# Editing an antibody Fv against a BolA-like protein

Target, a eukaryotic BolA-like protein: MSTDASAPEEDTVMSTIEKKITSELKPVKLEVIPAYGDPNGSHVTINVVSQAFEGKRAVQRQQMVYKVIWEEMQGAIHAVDQMKCQTPAEAGM

Starting Fv, numbered sequentially along each chain: VH: EVQLVESGGGLVQPGGSLRLSCAASGYTFSLHFLHWVRQAPGKGLEWIGGIFPFIDETIFSPKFKGRFTISADTSKNTAYLQMNSLRAEDTAVYYCARLDDYGVLGYWGQGTLVTVSS VL: DIQMTQSPSSLSASVGDRVTITCRASSSVNSNYLHWYQQKPGKAPKLLIYSASTLQSGVPSRFSGSRSGTDFTLTISSLQPEDFATYYCQQLNLSTHLRTFGQGTKVEIK

Folding the sequences together gives this model.
């Protein structure tokens, strides 16, 4: 059996917030998309489909996501350019 | 045009308290982390802590935890640094700062001088 | 948290000299969040190098950054008059979310 041994790569802030959102909000769909052309990689778009949003208004849903990732916002993520937070029903799922 | 303007510095006795303000404009204040940094005369930069106003979450360098608090009033687009039990070594220029689009602290106020002396 | 120790604290150099500044981290640092800044008196710091080795747009190619273990190095290959300034490394610890600057290295004209 052949193996492709390579050195472990350092985690990106994208993979970190993907893991945190997955753990805390249990989404059925999650996209974390870095901004095109951002040389320092500090802008993202976040699309989350999660049952955890049931019964929540839009501002509350955004707060739920920011409470998961706010620590990364202090330095590694400068801005969330767009955030969409839907229940599975709202997303047709 | 992001602008940050500090105010509230001045002369204070050891053991005293002082509240600094950072008035922000030119961006959505609640959705960006705001940082406080100080620089003692002739010394280097020292990060104090910061706040994410939308959810009122703060973080501090361990050095400053307990003596300093950070708060924000989103209706006034203003952050505050409350400093208590001030000591001579707290003499510094205090800046508020925000990350620029490149993830570096690129937006700074002019600074406000705090002098702790008898 | 992670301390960044810069060496030297200051140096005197002539135009054209090669200058090397080192930041040593007290423990492992993610290279993606280690940055080098230049600060001139009365001015805010400016980004020179981000993610340890990537030059910021518009920064002259005489600046470079590298890593060896916990040592991060900023090199100016041929010092120019506009390079007399104080240089800081800065790291963000993704585990604790704490930010620290090195103490600075002042580069003065000889």
């Amino acid at each position: 059996m052949s193996t492709d041994a390579s050195a472990p790569e350092e985690d990106t802030v994208m993979s970190t917030i993907e893991k945190k959102i997955t753990s805390e909000l249990k989404p059925v769909k999650l996209e974390v998309i870095p901004a095109y052309g951002d040389p320092n990689g500090s802008h993202v778009t976040i699309n989350v489909v999660s049952q955890a949003f049931e019964g929540k208004r839009a501002v509350q849903r955004q707060q739920m996501v920011y409470k998961v990732i706010w620590e990364e916002m202090q330095g590694a993520i400068h801005a969330v350019d767009q955030m969409k937070c839907q229940t599975p029903a709202e997303a047709g799922m | 045009e992001v602008q940050l303007v500090e105010s509230g510095g001045g002369l204070v006795q050891p053991g005293g308290s002082l509240r600094l303000s950072c008035a922000a404009s030119g961006y959505t204040f609640s959705l960006h982390f705001l940082h406080w940094v100080r620089q003692a005369p002739g010394k280097g930069l020292e990060w104090i802590g910061g706040i994410f106003p939308f959810i009122d979450e703060t973080i501090f360098s361990p050095k400053f935890k307990g003596r300093f608090t950070i708060s924000a009033d989103t209706s006034k687009n203003t952050a505050y640094l409350q400093m208590n039990s001030l000591r001579a070594e707290d003499t510094a220029v205090y800046y508020c700062a925000r990350l620029d689009d490149y993830g570096v602290l690129g937006y700074w106020g002019q600074g406000t001088l705090v002098t702790v002396s008898s | 948290d992670i301390q960044m120790t810069q060496s030297p604290s200051s140096l005197s150099a002539s135009v054209g000299d090669r200058v090397t500044i080192t930041c040593r981290a007290s423990s492992s640092v993610n290279s993606n969040y280690l940055h080098w800044y230049q600060q001139k008196p009365g001015k805010a710091p400016k980004l020179l190098i981000y993610s340890a080795s990537t030059l910021q747009s518009g920064v002259p190619s005489r600046f470079s950054g590298s890593r060896s273990g916990t040592d991060f190095t900023l090199t100016i290959s041929s010092l120019q008059p506009e390079d007399f300034a104080t240089y800081y490394c800065q790291q963000l610890n993704l585990s604790t979310h704490l930010r620290t600057f090195g103490q600075g290295t002042k580069v003065e004209i000889k």

All structures and binding effects described here were computed predictions, not laboratory measurements.

## Round 1: VH F33T + VH F52Y + VL Q56H

VH Phe33 rested against target Trp70, Met73 and Gln74, and VH Phe52 against Tyr66 and Met73, while VL Gln56 had no lasting contact. Changing them to threonine, tyrosine and histidine was predicted to be deleterious, and the starting design was retained.

VH Thr33 reached only Gln74 and VH Tyr52 only Tyr66. Reduced cover of the hydrophobic Trp70 and Met73 was a likely cause, though no single edit could be blamed.

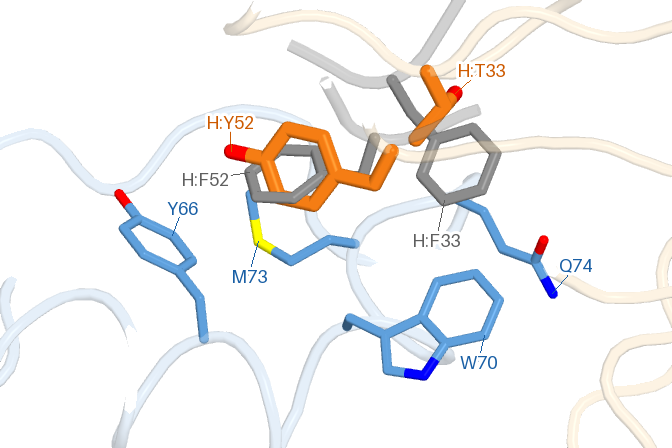
VH F52Y + F33T near target Tyr66, Trp70, Met73 and Gln74, with old side chains gray, new ones orange and target residues blue. The close-ups each come from a single predicted structure, whose polar contacts are dashed; the text goes by what most predictions agree on, which may be fewer bonds.

## Round 2: VH F33M + E57D + L99F

Along with VH Phe33, this round replaced VH Glu57, which touched target Trp70, and VH Leu99, which met Gly75 and His78 and made a backbone hydrogen bond to the latter. The prediction was deleterious, so the edits were dropped.

VH Met33 and Asp57 touched only Trp70, and VH Phe99 only Gln74. Position 33 had again lost Met73, hinting that its aromatic ring mattered.

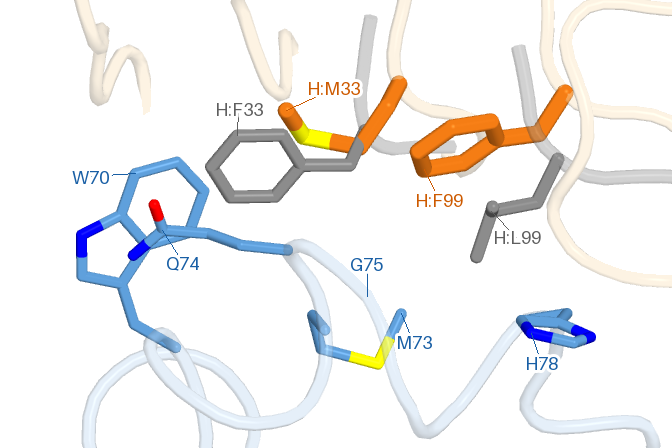
VH F33M + L99F with target Trp70, Met73, Gln74, Gly75 and His78.

## Round 3: VH D100E

VH Asp100, which only grazed target His78, was lengthened by one methylene. This was predicted to be beneficial and gave the best design so far.

VH Glu100 still hardly reached His78, but the pose shifted. VH Phe54 gained a backbone hydrogen bond to target Gln63, VH Asp101 settled against His78, and VH Leu99 met Gln74 as VH His35 lost it. The benefit was probably indirect.

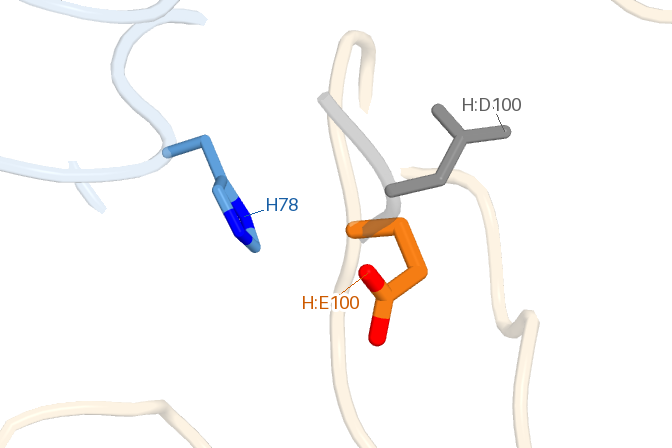
VH D100E beside target His78.

## Round 4: VH D101P + VL L92F

VH Asp101 hydrogen-bonded to target Ser42 and lay against His78, while VL Leu92 brushed Gln74 and Gly75. Proline and phenylalanine together were predicted to be beneficial, and both were carried forward.

VH Pro101 contacted Asn40 and His78, and VL Phe92 sat more fully on Gln74 and Gly75. Proline may have stiffened the loop and the larger ring may have filled a gap, but their contributions were not separated.

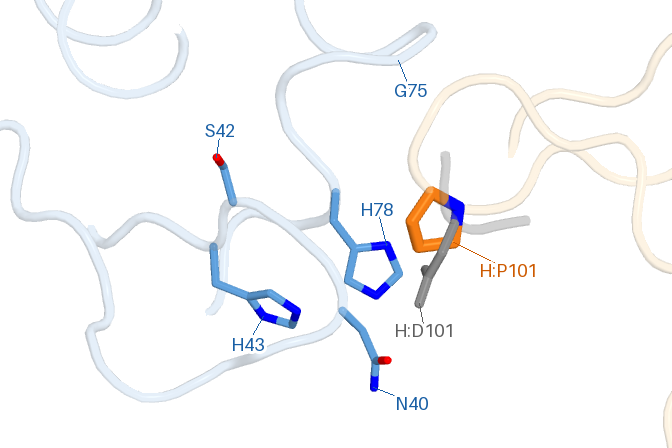
VH D101P among target Asn40, Ser42, His43, Gly75 and His78.

## Round 5: VL R99Y

VL Arg99, hydrogen-bonded to the backbone of target Gln74, became tyrosine. The predicted effect was neutral, and the best design so far stood.

VL Tyr99 made only marginal contact with Gln74, suggesting that the arginine's bond was dispensable.

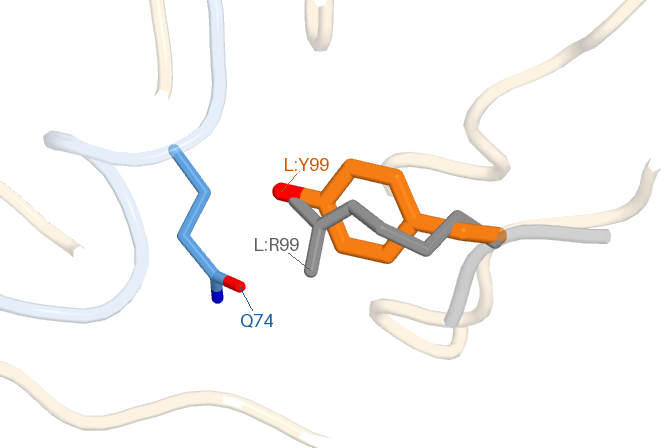
VL R99Y beside target Gln74.

## Round 6: VH F54N + I55N + P101T

VH Phe54 covered target Val59, Gln62, Gln63 and Tyr66, and VH Ile55 continued along that helix over Gln63, Tyr66, Lys67 and Trp70. VH Pro101 touched Asn40 and His78. Making all three polar was predicted to be strongly deleterious and was not kept.

The Fv could no longer be placed reliably. Two asparagines were probably poor substitutes for the hydrophobic pair on the helix, although the threonine may have contributed.

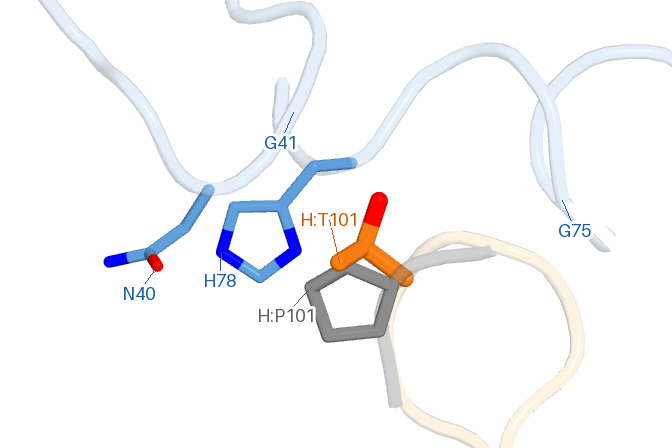
VH P101T overlaid on the earlier pose, with target Asn40, Gly41, Gly75 and His78.

## Round 7: VH I55W + VL Y33N

Tryptophan replaced VH Ile55 on the target helix, and asparagine replaced VL Tyr33, which touched target Glu9, Gly75 and Ala76. The pair was discarded after a strongly deleterious prediction.

No dependable pose emerged. Tryptophan may have been too bulky for the site, or the lost tyrosine contacts may have mattered.

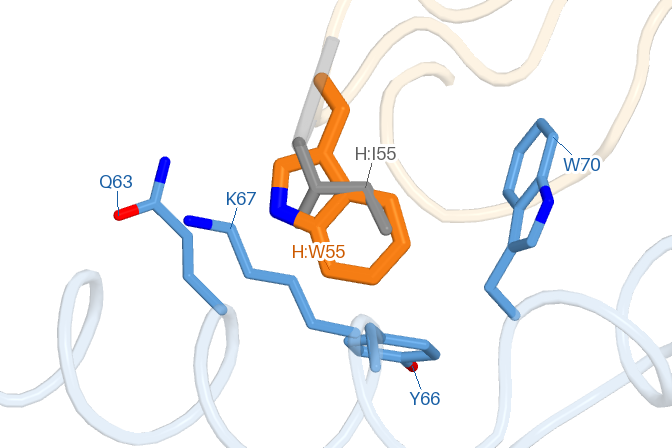
VH I55W with target Gln63, Tyr66, Lys67 and Trp70.

## Round 8: VH I55E + VH P101N + VL H97Y

VH Ile55 on the helix and VH Pro101 by target His78 were changed with VL His97, which touched Glu71 and Gln74 and hydrogen-bonded to the Glu71 backbone. Predicted to be strongly deleterious, the combination was dropped.

The pose was too uncertain to assign contacts. The cost of burying a charge at VH position 55 was one possible explanation.

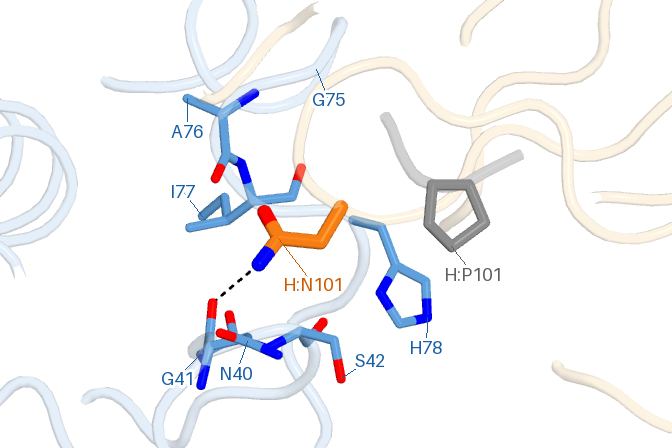
VH P101N near target Asn40 to Ser42 and Gly75 to His78.

## Round 9: VH G103S

VH Gly103 lay just within reach of target Gln74 and Gly75. Serine there was predicted to be neutral and was not adopted.

VH Ser103 hydrogen-bonded to the Gln74 backbone, but losses elsewhere, including VL Phe92 against Gly75, may have offset this.

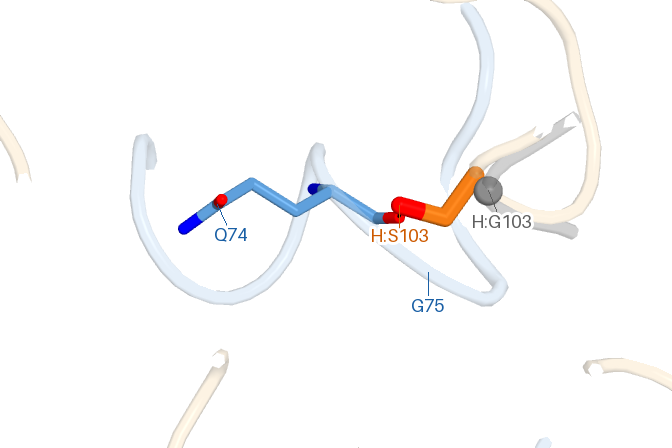
VH G103S beside target Gln74 and Gly75.

## Round 10: VH F54T + I55Y

VH Phe54 and Ile55, which spanned the target helix from Val59 to Trp70, became threonine and tyrosine. The prediction was strongly deleterious, leaving the best design so far unchanged.

The complex had no reliable arrangement. Moving the aromatic ring one position along apparently failed to reproduce the original fit.

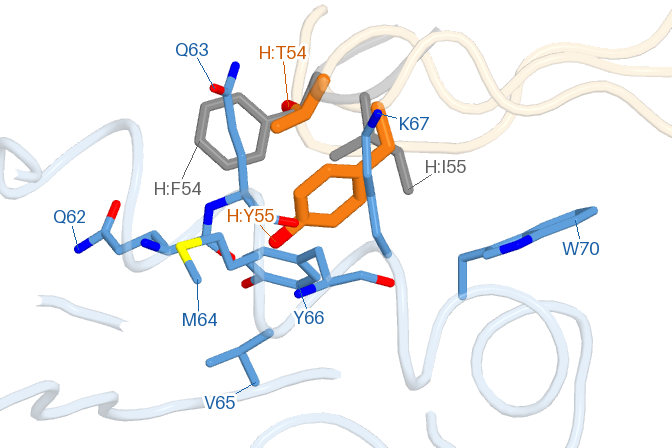
VH F54T + I55Y overlaid on the earlier pose, with target Gln62 to Lys67 and Trp70.

## Round 11: VH I55G

This edit removed the VH Ile55 side chain from among target Gln63, Tyr66, Lys67 and Trp70. It was predicted to be strongly deleterious, so isoleucine stayed.

VH Gly55 held no stable contact, and VH Phe54 lost its backbone hydrogen bond to Gln63. This single edit isolated the importance of position 55, probably for hydrophobic packing and perhaps for loop shape.

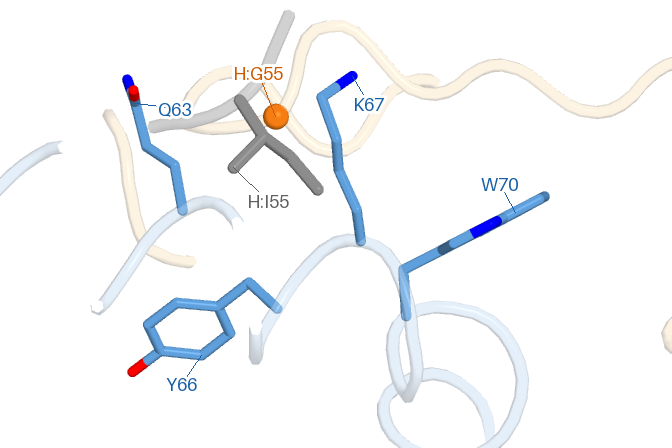
VH I55G with target Gln63, Tyr66, Lys67 and Trp70.

## Round 12: VH V104I

VH Val104, which had no consistent target contact, became isoleucine. The edit was predicted to be neutral and was left out.

VH Ile104 did not engage the target either, so its extra carbon presumably had little to act on.

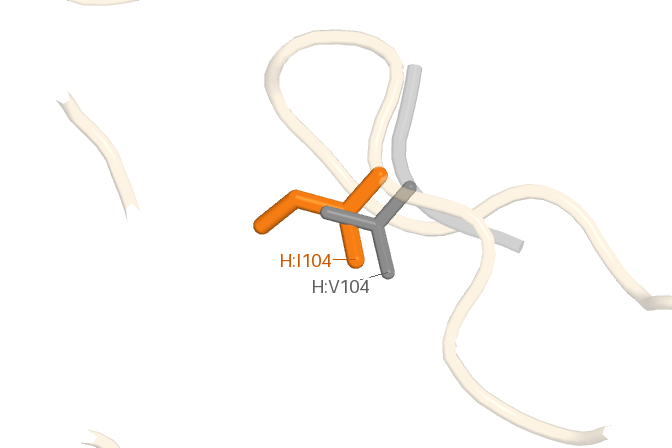
VH V104I, with no target residue near enough to draw.

## Round 13: VH E57K + VH G103K + VL R99Y

VH Glu57 touched target Trp70, VH Gly103 skimmed Gln74 and Gly75, and VL Arg99 bonded to the Gln74 backbone. Two lysines and a tyrosine in their places were predicted to be beneficial, and all entered the best design so far.

VH Lys103 lay against Gly75 and hydrogen-bonded to the Met73 and Gly75 backbones. VH Lys57 stayed on Trp70, while VL Tyr99 had no steady contact. VH Phe52 also gained Trp70, and VL Leu94 gained Gly75. Lys103 was a plausible contributor, since an ammonium group suits the exposed carbonyls at a helix's C-terminal end, but this round did not isolate it.

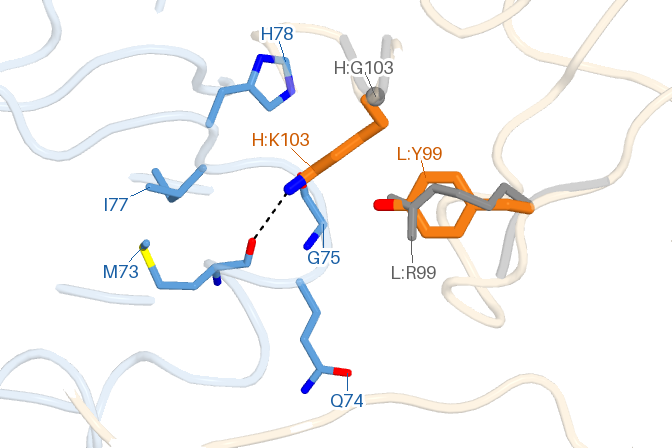
VH G103K + VL R99Y, the old binder overlaid on the new pose, with target Met73, Gln74, Gly75, Ile77 and His78.

## Round 14: VH K103Q

VH Lys103, bridging the target Met73 and Gly75 backbones, became glutamine. The predicted effect was strongly deleterious, and lysine was retained.

VH Gln103 touched Gln74 and Gly75 but made neither hydrogen bond, suggesting that lysine's charge or reach was needed.

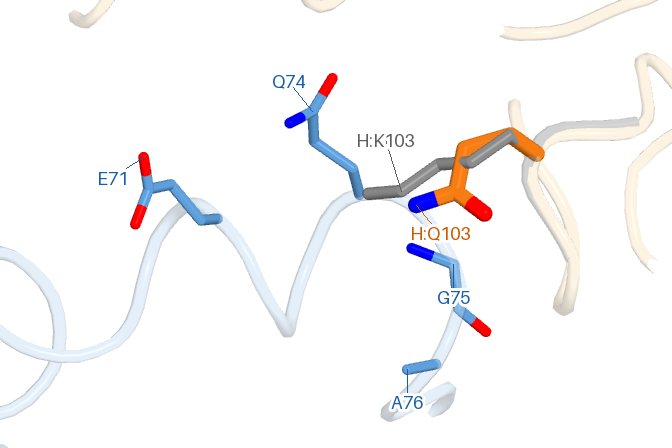
VH K103Q, the old binder overlaid on the new pose, with target Glu71, Gln74, Gly75 and Ala76.

## Round 15: VH K103N

Asparagine replaced the same VH lysine between target Met73 and Gly75. This too was predicted to be strongly deleterious and was discarded.

VH Asn103 bonded to the Gln74 backbone instead, as serine had. A short, uncharged donor apparently could not stand in for the bridge.

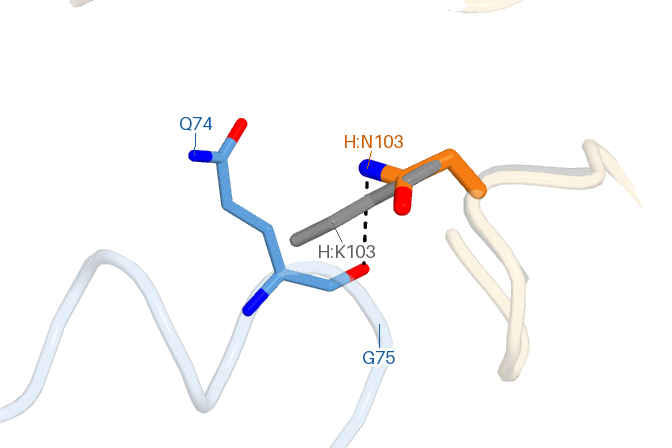
VH K103N, the old binder overlaid on the new pose, with target Gln74 and Gly75.

## Round 16: VH L31K + VH P101I + VL Y99W

VH Leu31 touched target Tyr66, VH Pro101 touched His78, and VL Tyr99 had no regular partner. Lysine, isoleucine and tryptophan were together predicted to be neutral and were not kept.

VH Lys31 still met Tyr66, VH Ile101 met Ser42 and His78, and VL Trp99 remained disengaged. Preserved packing probably explained the tolerance.

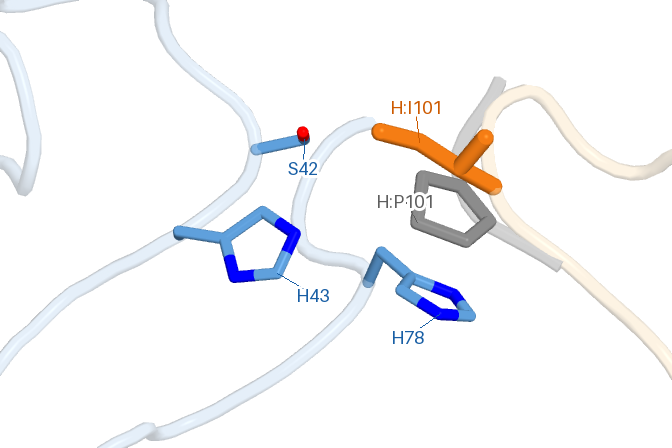
VH P101I with target Ser42, His43 and His78.

## The final design

The best design overall came from round 13 and carried VH E57K + D100E + D101P + G103K and VL L92F + R99Y. Together these were predicted to be strongly beneficial relative to the start, with a confidently modelled interface.

Final sequence: VH: EVQLVESGGGLVQPGGSLRLSCAASGYTFSLHFLHWVRQAPGKGLEWIGGIFPFIDKTIFSPKFKGRFTISADTSKNTAYLQMNSLRAEDTAVYYCARLEPYKVLGYWGQGTLVTVSS VL: DIQMTQSPSSLSASVGDRVTITCRASSSVNSNYLHWYQQKPGKAPKLLIYSASTLQSGVPSRFSGSRSGTDFTLTISSLQPEDFATYYCQQFNLSTHLYTFGQGTKVEIK

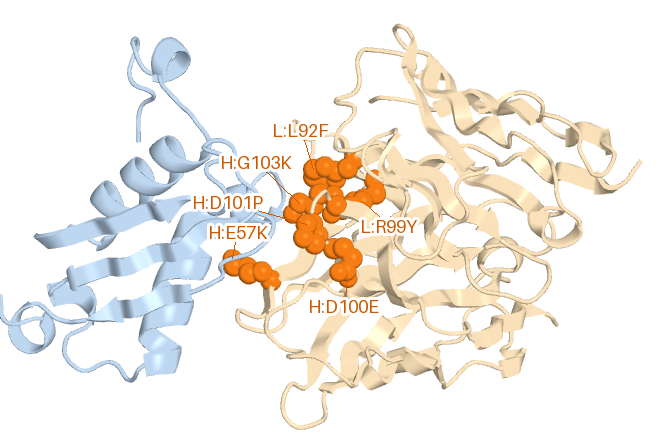
The final complex, with the target pale blue, the binder pale orange and side chains that differ from the start as orange spheres.

## What this target wanted from a binder

The predictions favored hydrophobic cover of the target's helical surface from Val59 to Met73, supplied by phenylalanines at VH 33, 52 and 54 and isoleucine at VH 55. The evidence was clearest for Ile55, since the rings were only changed alongside other edits.

At the helix end, they favored a long, positively charged lysine at VH 103, reaching the target Met73 and Gly75 backbones. A nonpolar VH 101 against His78 and an aromatic VL 92 against Gly75 were favored as a pair, and glutamate at VH 100 seemed to help indirectly. VL 99 and VH 104 tolerated the substitutions tried.

The predictions argued most strongly against removing the VH Ile55 side chain or exchanging VH Lys103 for an uncharged amide. Combinations that made VH 55 polar, charged or aromatic, or removed the ring at VH 33, were also disfavored.